Student: The target is SsgB, a sporulation-specific cell division protein from Pseudonocardia. Its site combines an N-terminal strand with a nearby helix, and the design is a 67-residue minibinder.

Target sequence: MNEIQTVLHPYPLTGGRVYPPMQVILTWRPTRPHEITLAAGRTSWVFARDLLAAGLDAPAGLGDVSILPDLAAEEERVELVLSAPSGRMALPLPVDALRTLLAATWDIVPAGAEARVWEAAWTDGMFPAGGAQ

Starting binder: MRVTMTLSDGTRATVDLDTPGFENDLPIDYTVIRPSDPRDRRYRVILIARLADGRIERSTVEVERED

Tutor: The binder's third strand pairs with the target's first, with binder Y30, V32 and R34 hydrogen bonding backbone to backbone with target V7, Q5 and E3. Its fourth and fifth strands face the helix. Every structure and binding effect here is a model's prediction, and experiments might disagree. Each trial alters the parent, meaning the best design so far.

Student: Binder R58, in the fifth strand, forms a salt bridge with target D96 and a hydrogen bond with target T100. Is predicted binding weaker or stronger with R58→L?

Tutor: Neither, so the parent stays. Leucine only grazes target T100, suggesting that those polar links add little overall.

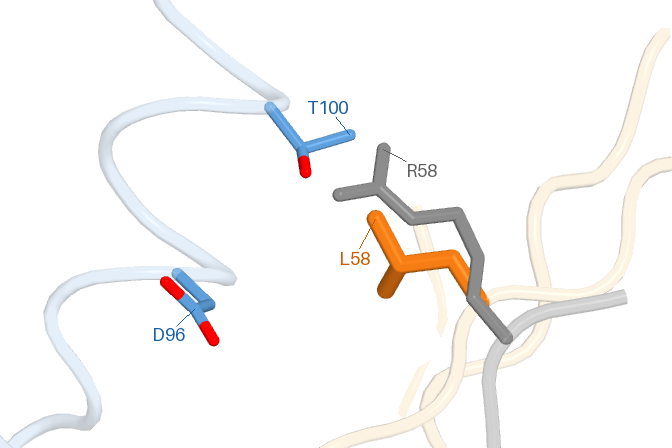
R58→L beside target D96 and T100, with the old side chain gray, the new one orange and target residues blue. The close-ups each come from a single predicted structure, whose polar contacts are dashed; a bond that most other predictions lack is treated as absent in the text.

Student: In the third strand, binder D29 rests on target L8 and hydrogen bonds to target H9, while binder P35 skims target M1 and N2. After D29→N and P35→D, does the binder bind more or less avidly?

Tutor: Far less avidly, the prediction suggests. No reliable bound arrangement emerges. Losing aspartate's charge or proline's rigidity could be responsible.

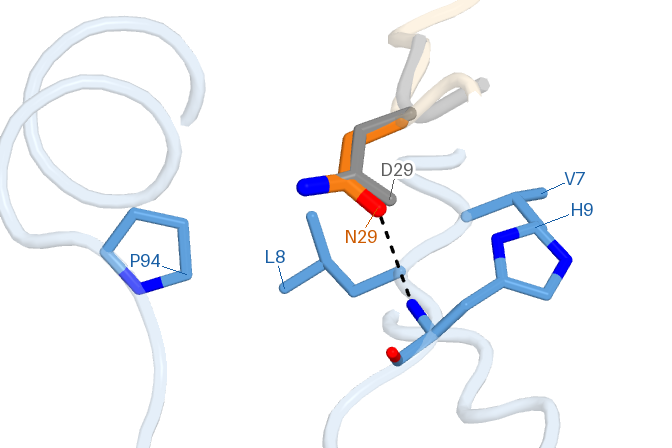
D29→N with target V7, L8, H9 and P94.

Student: Binder loop residue P27 lies against target H9, and fourth-strand R50 forms a salt bridge with target E75, near the like-charged target R77. Which way does binding move with P27→K and R50→H?

Tutor: Downward: predicted binding deteriorates. Histidine hydrogen bonds to target E75 and meets target P94, but lysine only brushes target Y11. Binder D29 also loses its bonds to target H9, so losses at either position may matter.

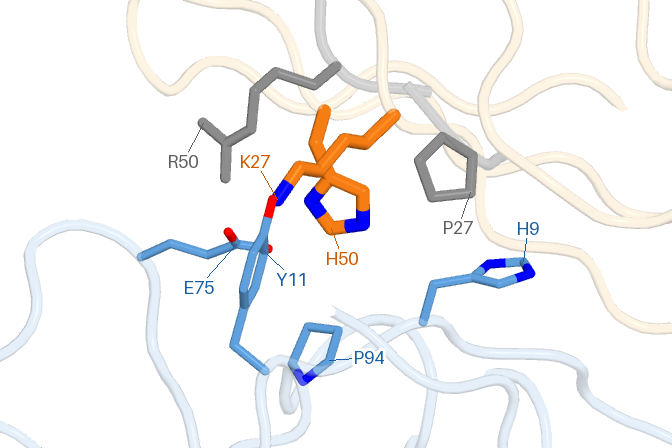
R50→H and P27→K with target H9, Y11, E75 and P94.

Student: How would D29→H alone change the interaction, given aspartate's contacts with target L8 and H9?

Tutor: It would be expected to weaken it. Histidine reaches target L8, P94 and A97, but the hydrogen bonds to target H9 disappear, as does binder P27's contact there. A polar ring perhaps repays too little of that loss.

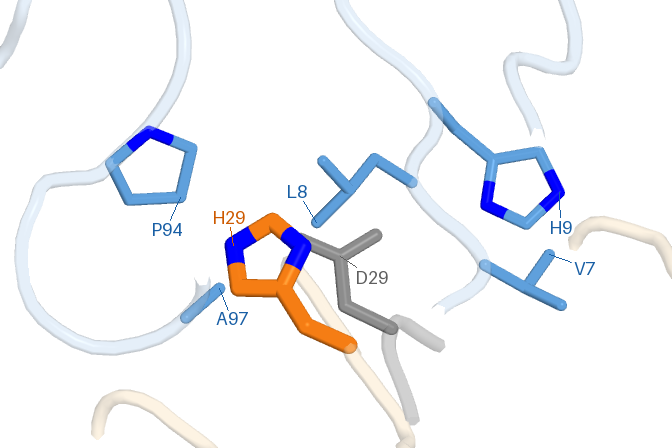
D29→H with target L8, H9, P94 and A97.

Student: Binder I46, in the fourth strand, leans on target T100. Weaker or stronger with I46→T?

Tutor: Neither, as modelled, and the parent is kept. The smaller threonine makes no lasting contact, so this bit of packing seems dispensable.

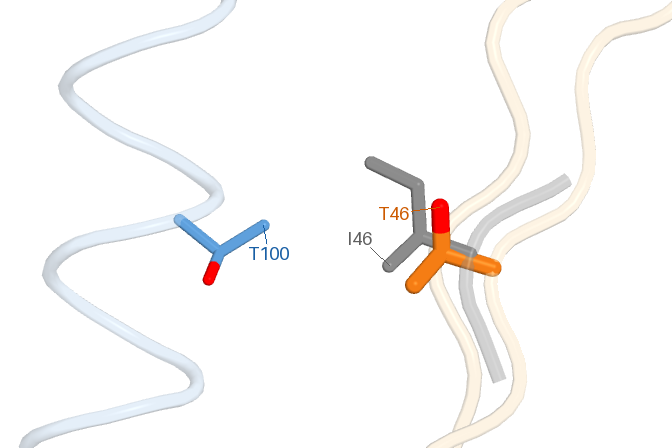
I46→T near target T100.

Student: In the pairing strand, binder I33 sits against target N2 and I4, and binder R34 hydrogen bonds to target E3 and Q5. Is binding more or less avid after I33→H and R34→E?

Tutor: Much less avid, by prediction, with no dependable placement on the target. Histidine may suit the greasy target I4 poorly, and glutamate may repel target E3, but the two effects cannot be separated.

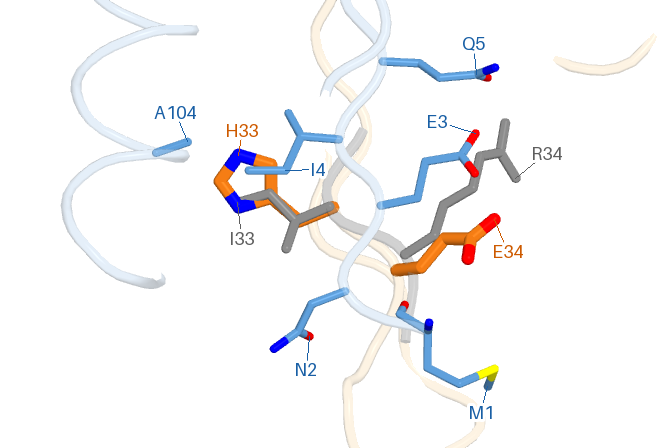
I33→H and R34→E with target N2, E3, I4 and Q5.

Student: Binder P35 has only glancing contact with target M1 and N2. In which direction does P35→Y move binding?

Tutor: Downward in the prediction, and the binder's placement becomes uncertain. Such faint contacts don't explain this; proline may help shape the end of the strand.

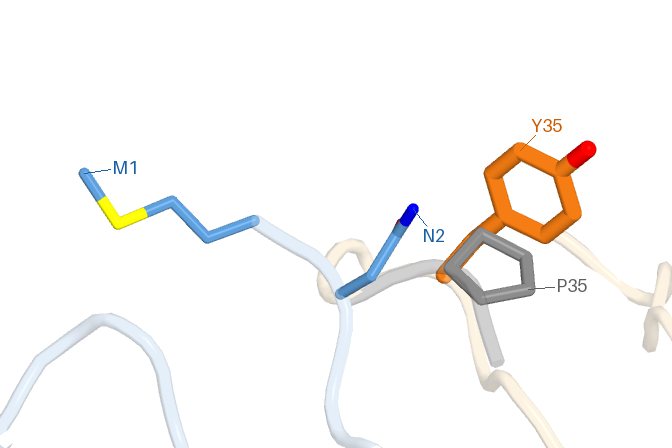
P35→Y near target M1 and N2.

Student: How would D29→E with R34→K change the interaction? The aspartate touches target L8 and H9, and the arginine bonds to target E3 and Q5.

Tutor: It would weaken it, the model suggests. Glutamate meets target L8 and P94 but gives up target H9 and approaches the like-charged target E75. Lysine keeps the backbone pairing without the bond to target Q5. Either could outweigh a new contact between binder P20 and target I25.

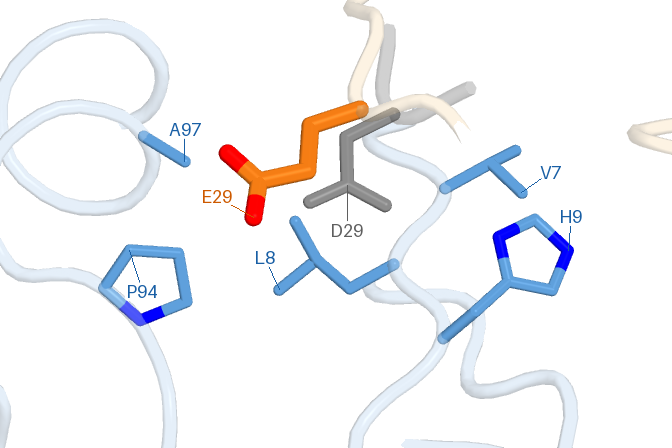
D29→E with target L8, H9, P94 and A97.

Student: Binder D29 engages target L8 and H9, and binder I48, in the fourth strand, touches target A97. Weaker or stronger with D29→F and I48→F?

Tutor: Far stronger, as predicted, and this becomes the parent. Binder F29 lies against target L8, D96 and A97, and binder F48 against target D96. Binder P27 leaves target H9, but binder P20 gains target V7 and I25, and binder I33 gains target A104. Burying nonpolar rings between strand and helix plausibly outweighs the lost hydrogen bonds, though neither replacement can claim the gain alone.

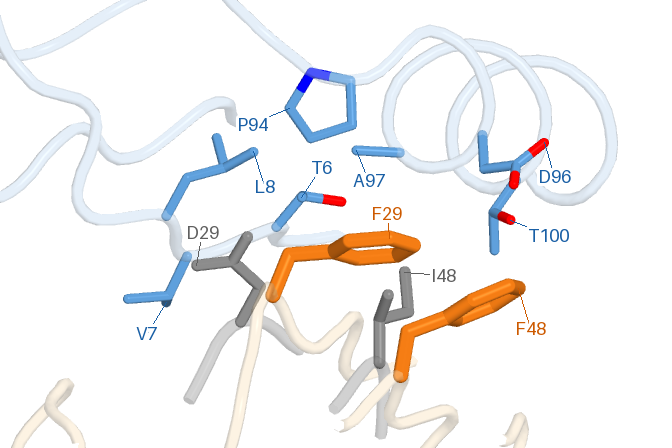
D29→F and I48→F with target L8, D96, A97 and T100.

Student: Binder R34 now pairs with and rests on target E3, while binder R50 bridges to target E75. More or less avid after R34→K and R50→E?

Tutor: Much less avid, it seems from the prediction. Lysine hardly reaches target N2 and E3, glutamate holds no contact, and binder P20 loses its packing. Putting an acid opposite target E75 and loosening the strand pairing probably both hurt.

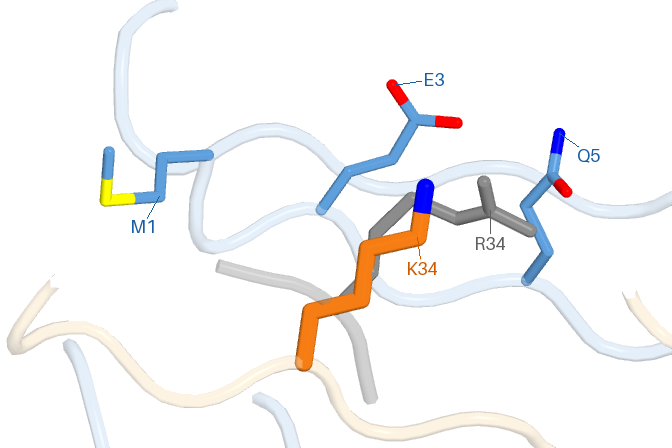
R34→K with target M1, E3 and Q5.

Student: Binder Y30 pairs with and covers target V7, and binder I33 touches target N2, I4 and A104. Which way does binding go with Y30→F and I33→W?

Tutor: Sharply downward, as computed. Both new residues keep the old partners, but binder I46 and F48 lose their helix contacts. Bulky tryptophan may shift the sheet, although the missing tyrosine hydroxyl could also matter.

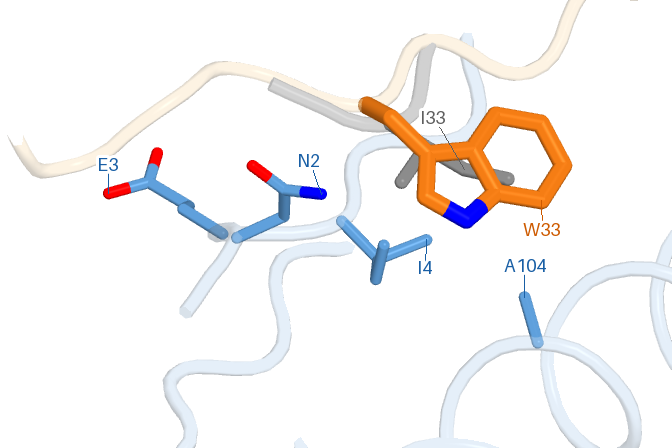
I33→W with target N2, I4 and A104.

Student: How would I33→Y with I56→V change things? Binder I33 has those same partners, and fifth-strand I56 just brushes target E75.

Tutor: They would strengthen the predicted interaction, giving a new parent. Tyrosine keeps target N2, I4 and A104 and adds a hydrogen bond to target D107, while binder T31 settles against target T100. Valine makes no persistent contact. A ring with a polar tip seems suited to this nonpolar patch bordered by an acid, though the replacements are not tested separately.

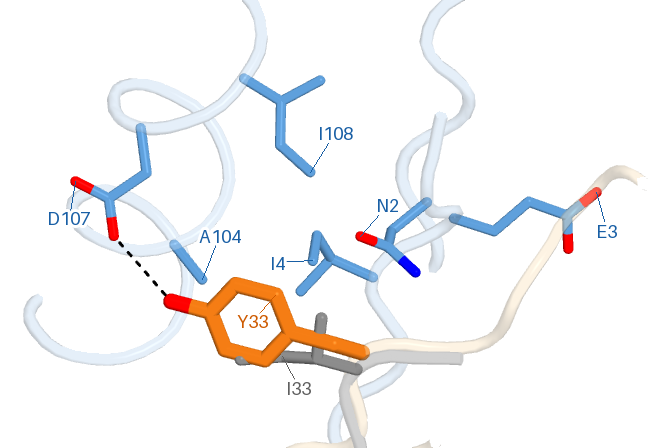
I33→Y with target N2, I4, A104 and D107.

Student: Binder Y33 now spans target N2, I4, A104 and D107, and binder R34 hydrogen bonds to target N2 and E3. Weaker or stronger with Y33→H and R34→E?

Tutor: Far weaker in the model, which finds no convincing complex. As with this pair earlier, poorer packing and repulsion from target E3 are both plausible.

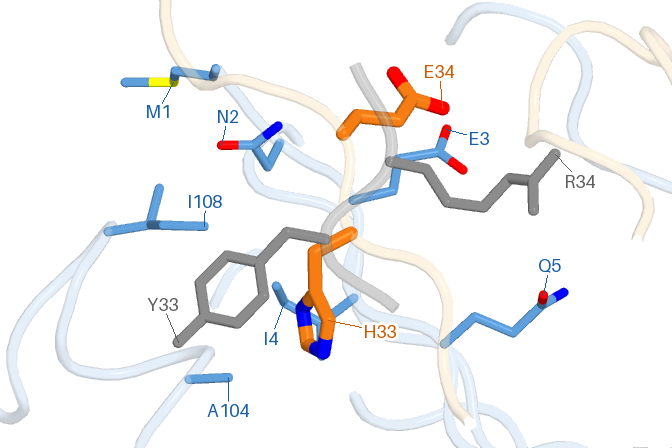
Y33→H and R34→E, laid onto the parent's pose, with target N2, E3, I4 and A104.

Student: Binder Y30 covers target V7, and binder Y33 links target I4 to the helix. More or less avid after Y30→L and Y33→S?

Tutor: Far less avid, the prediction says, with no trustworthy binding position. Serine is probably too small to span that gap, and leucine removes another broad ring from the pairing strand.

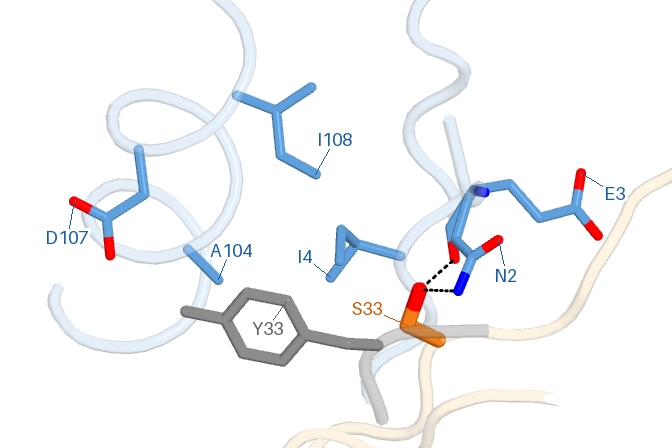
Y33→S with target I4, A104, D107 and I108.

Student: Binder I28, at the start of that strand, grazes target L8 and P94. Does I28→L move binding in either direction?

Tutor: No directional change is predicted, so the parent stands. Leucine lightly touches target L8 and H9; a similar side chain at the fringe apparently matters little.

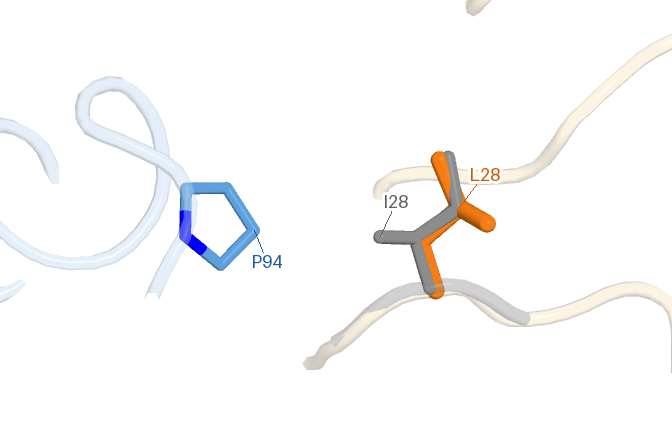
I28→L near target P94.

Student: How would Y33→F with R34→K change the interaction? The tyrosine packs between strand and helix and bonds to target D107, while the arginine bonds to target N2 and E3.

Tutor: It would be expected to weaken it greatly. Phenylalanine keeps the packing but has no hydroxyl for target D107, and lysine retains target E3 but loses target N2. Binder F22 also leaves target L8, and binder T31 leaves target T100. This fits a useful role for the hydroxyl, but lysine may share the blame.

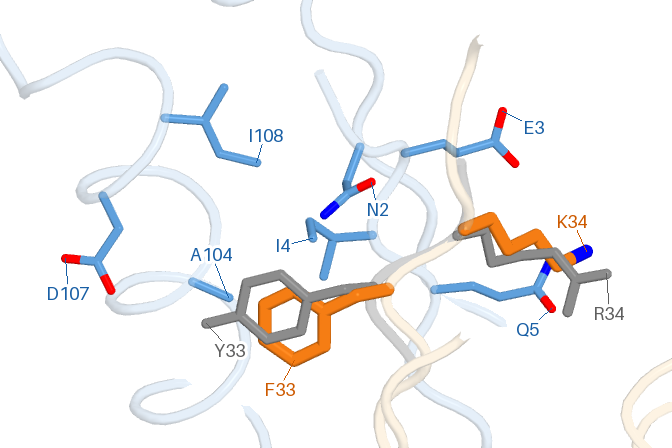
Y33→F and R34→K with target N2, E3, I4, A104 and D107.

Student: Binder P27, in its loop, has no steady target partner in this parent. Weaker or stronger with P27→I?

Tutor: Stronger, by prediction, and it becomes the parent. Isoleucine makes no lasting contact either, though binder Y33 now reaches target I108. Local contacts don't explain the gain; freeing the loop from proline might let the strand seat better.

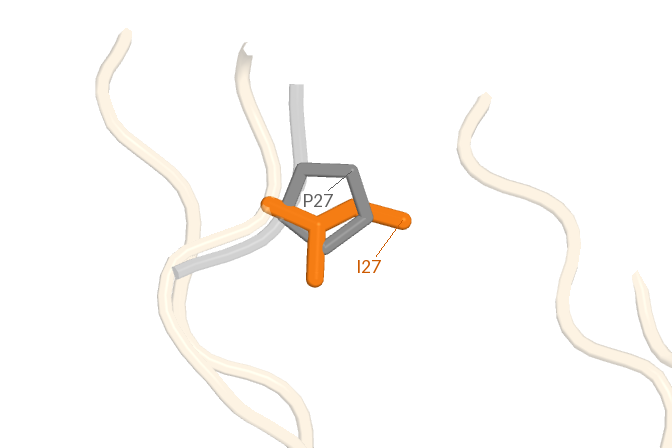
P27→I, with no target residue close enough to be drawn.

Student: Binder loop residue G21 skims target V7, H9 and Q23, while binder R34 bonds to target N2 and E3 and rests on target Q5. More or less avid after G21→F and R34→T?

Tutor: Less avid, it seems from the model. Phenylalanine only grazes target Q23, and threonine keeps the backbone bonds but loses target Q5. Binder F29 gains target T6, while binder Y33 loses target D107 and I108. Either replacement might shift the binder slightly.

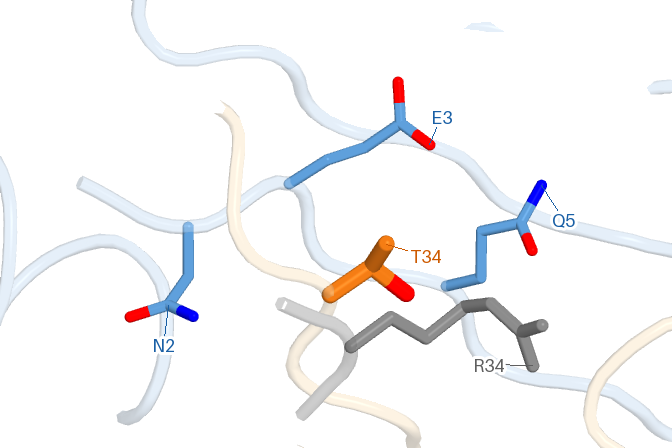
R34→T with target N2, E3 and Q5.

Student: Which design comes out best overall?

Tutor: The one carrying P27→I, D29→F, I33→Y, I48→F and I56→V. It is predicted to bind far better than the start, with a confidently modelled interface.

Final binder: MRVTMTLSDGTRATVDLDTPGFENDLIIFYTVYRPSDPRDRRYRVILFARLADGRVERSTVEVERED

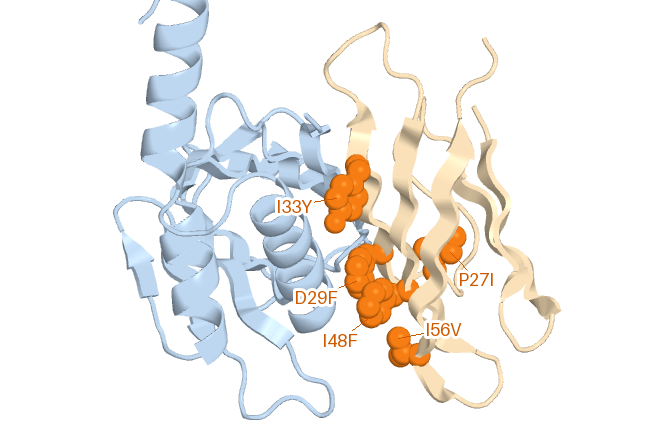
The whole final complex, with the target pale blue, the binder pale orange and side chains that differ from the start as orange spheres.

Student: What does this target want from a binder?

Tutor: The predictions favor a strand that pairs with the target's N-terminal edge through binder positions 30, 32 and 34, with aromatic side chains reaching across to the helix. They favor phenylalanines at binder 29 and 48, introduced together, around target L8, D96 and A97. Binder 33 does best as a tyrosine, packing against target I4, A104 and I108 and bonding to target D107. Binder Y30 covers target V7, helped by loop residues P20 and F22.

They also favor keeping binder R34 near target E3, binder R50 opposite target E75, and binder P35, although the arginines are only ever replaced alongside other residues. Binder 27 does better as isoleucine, while 28, 46 and 58 tolerate the replacements tried. The things to avoid are histidine or glutamate at binder 29 and, judging from paired replacements, acids facing target E3 or E75 and a small, oversized or hydroxyl-free substitute for binder Y33.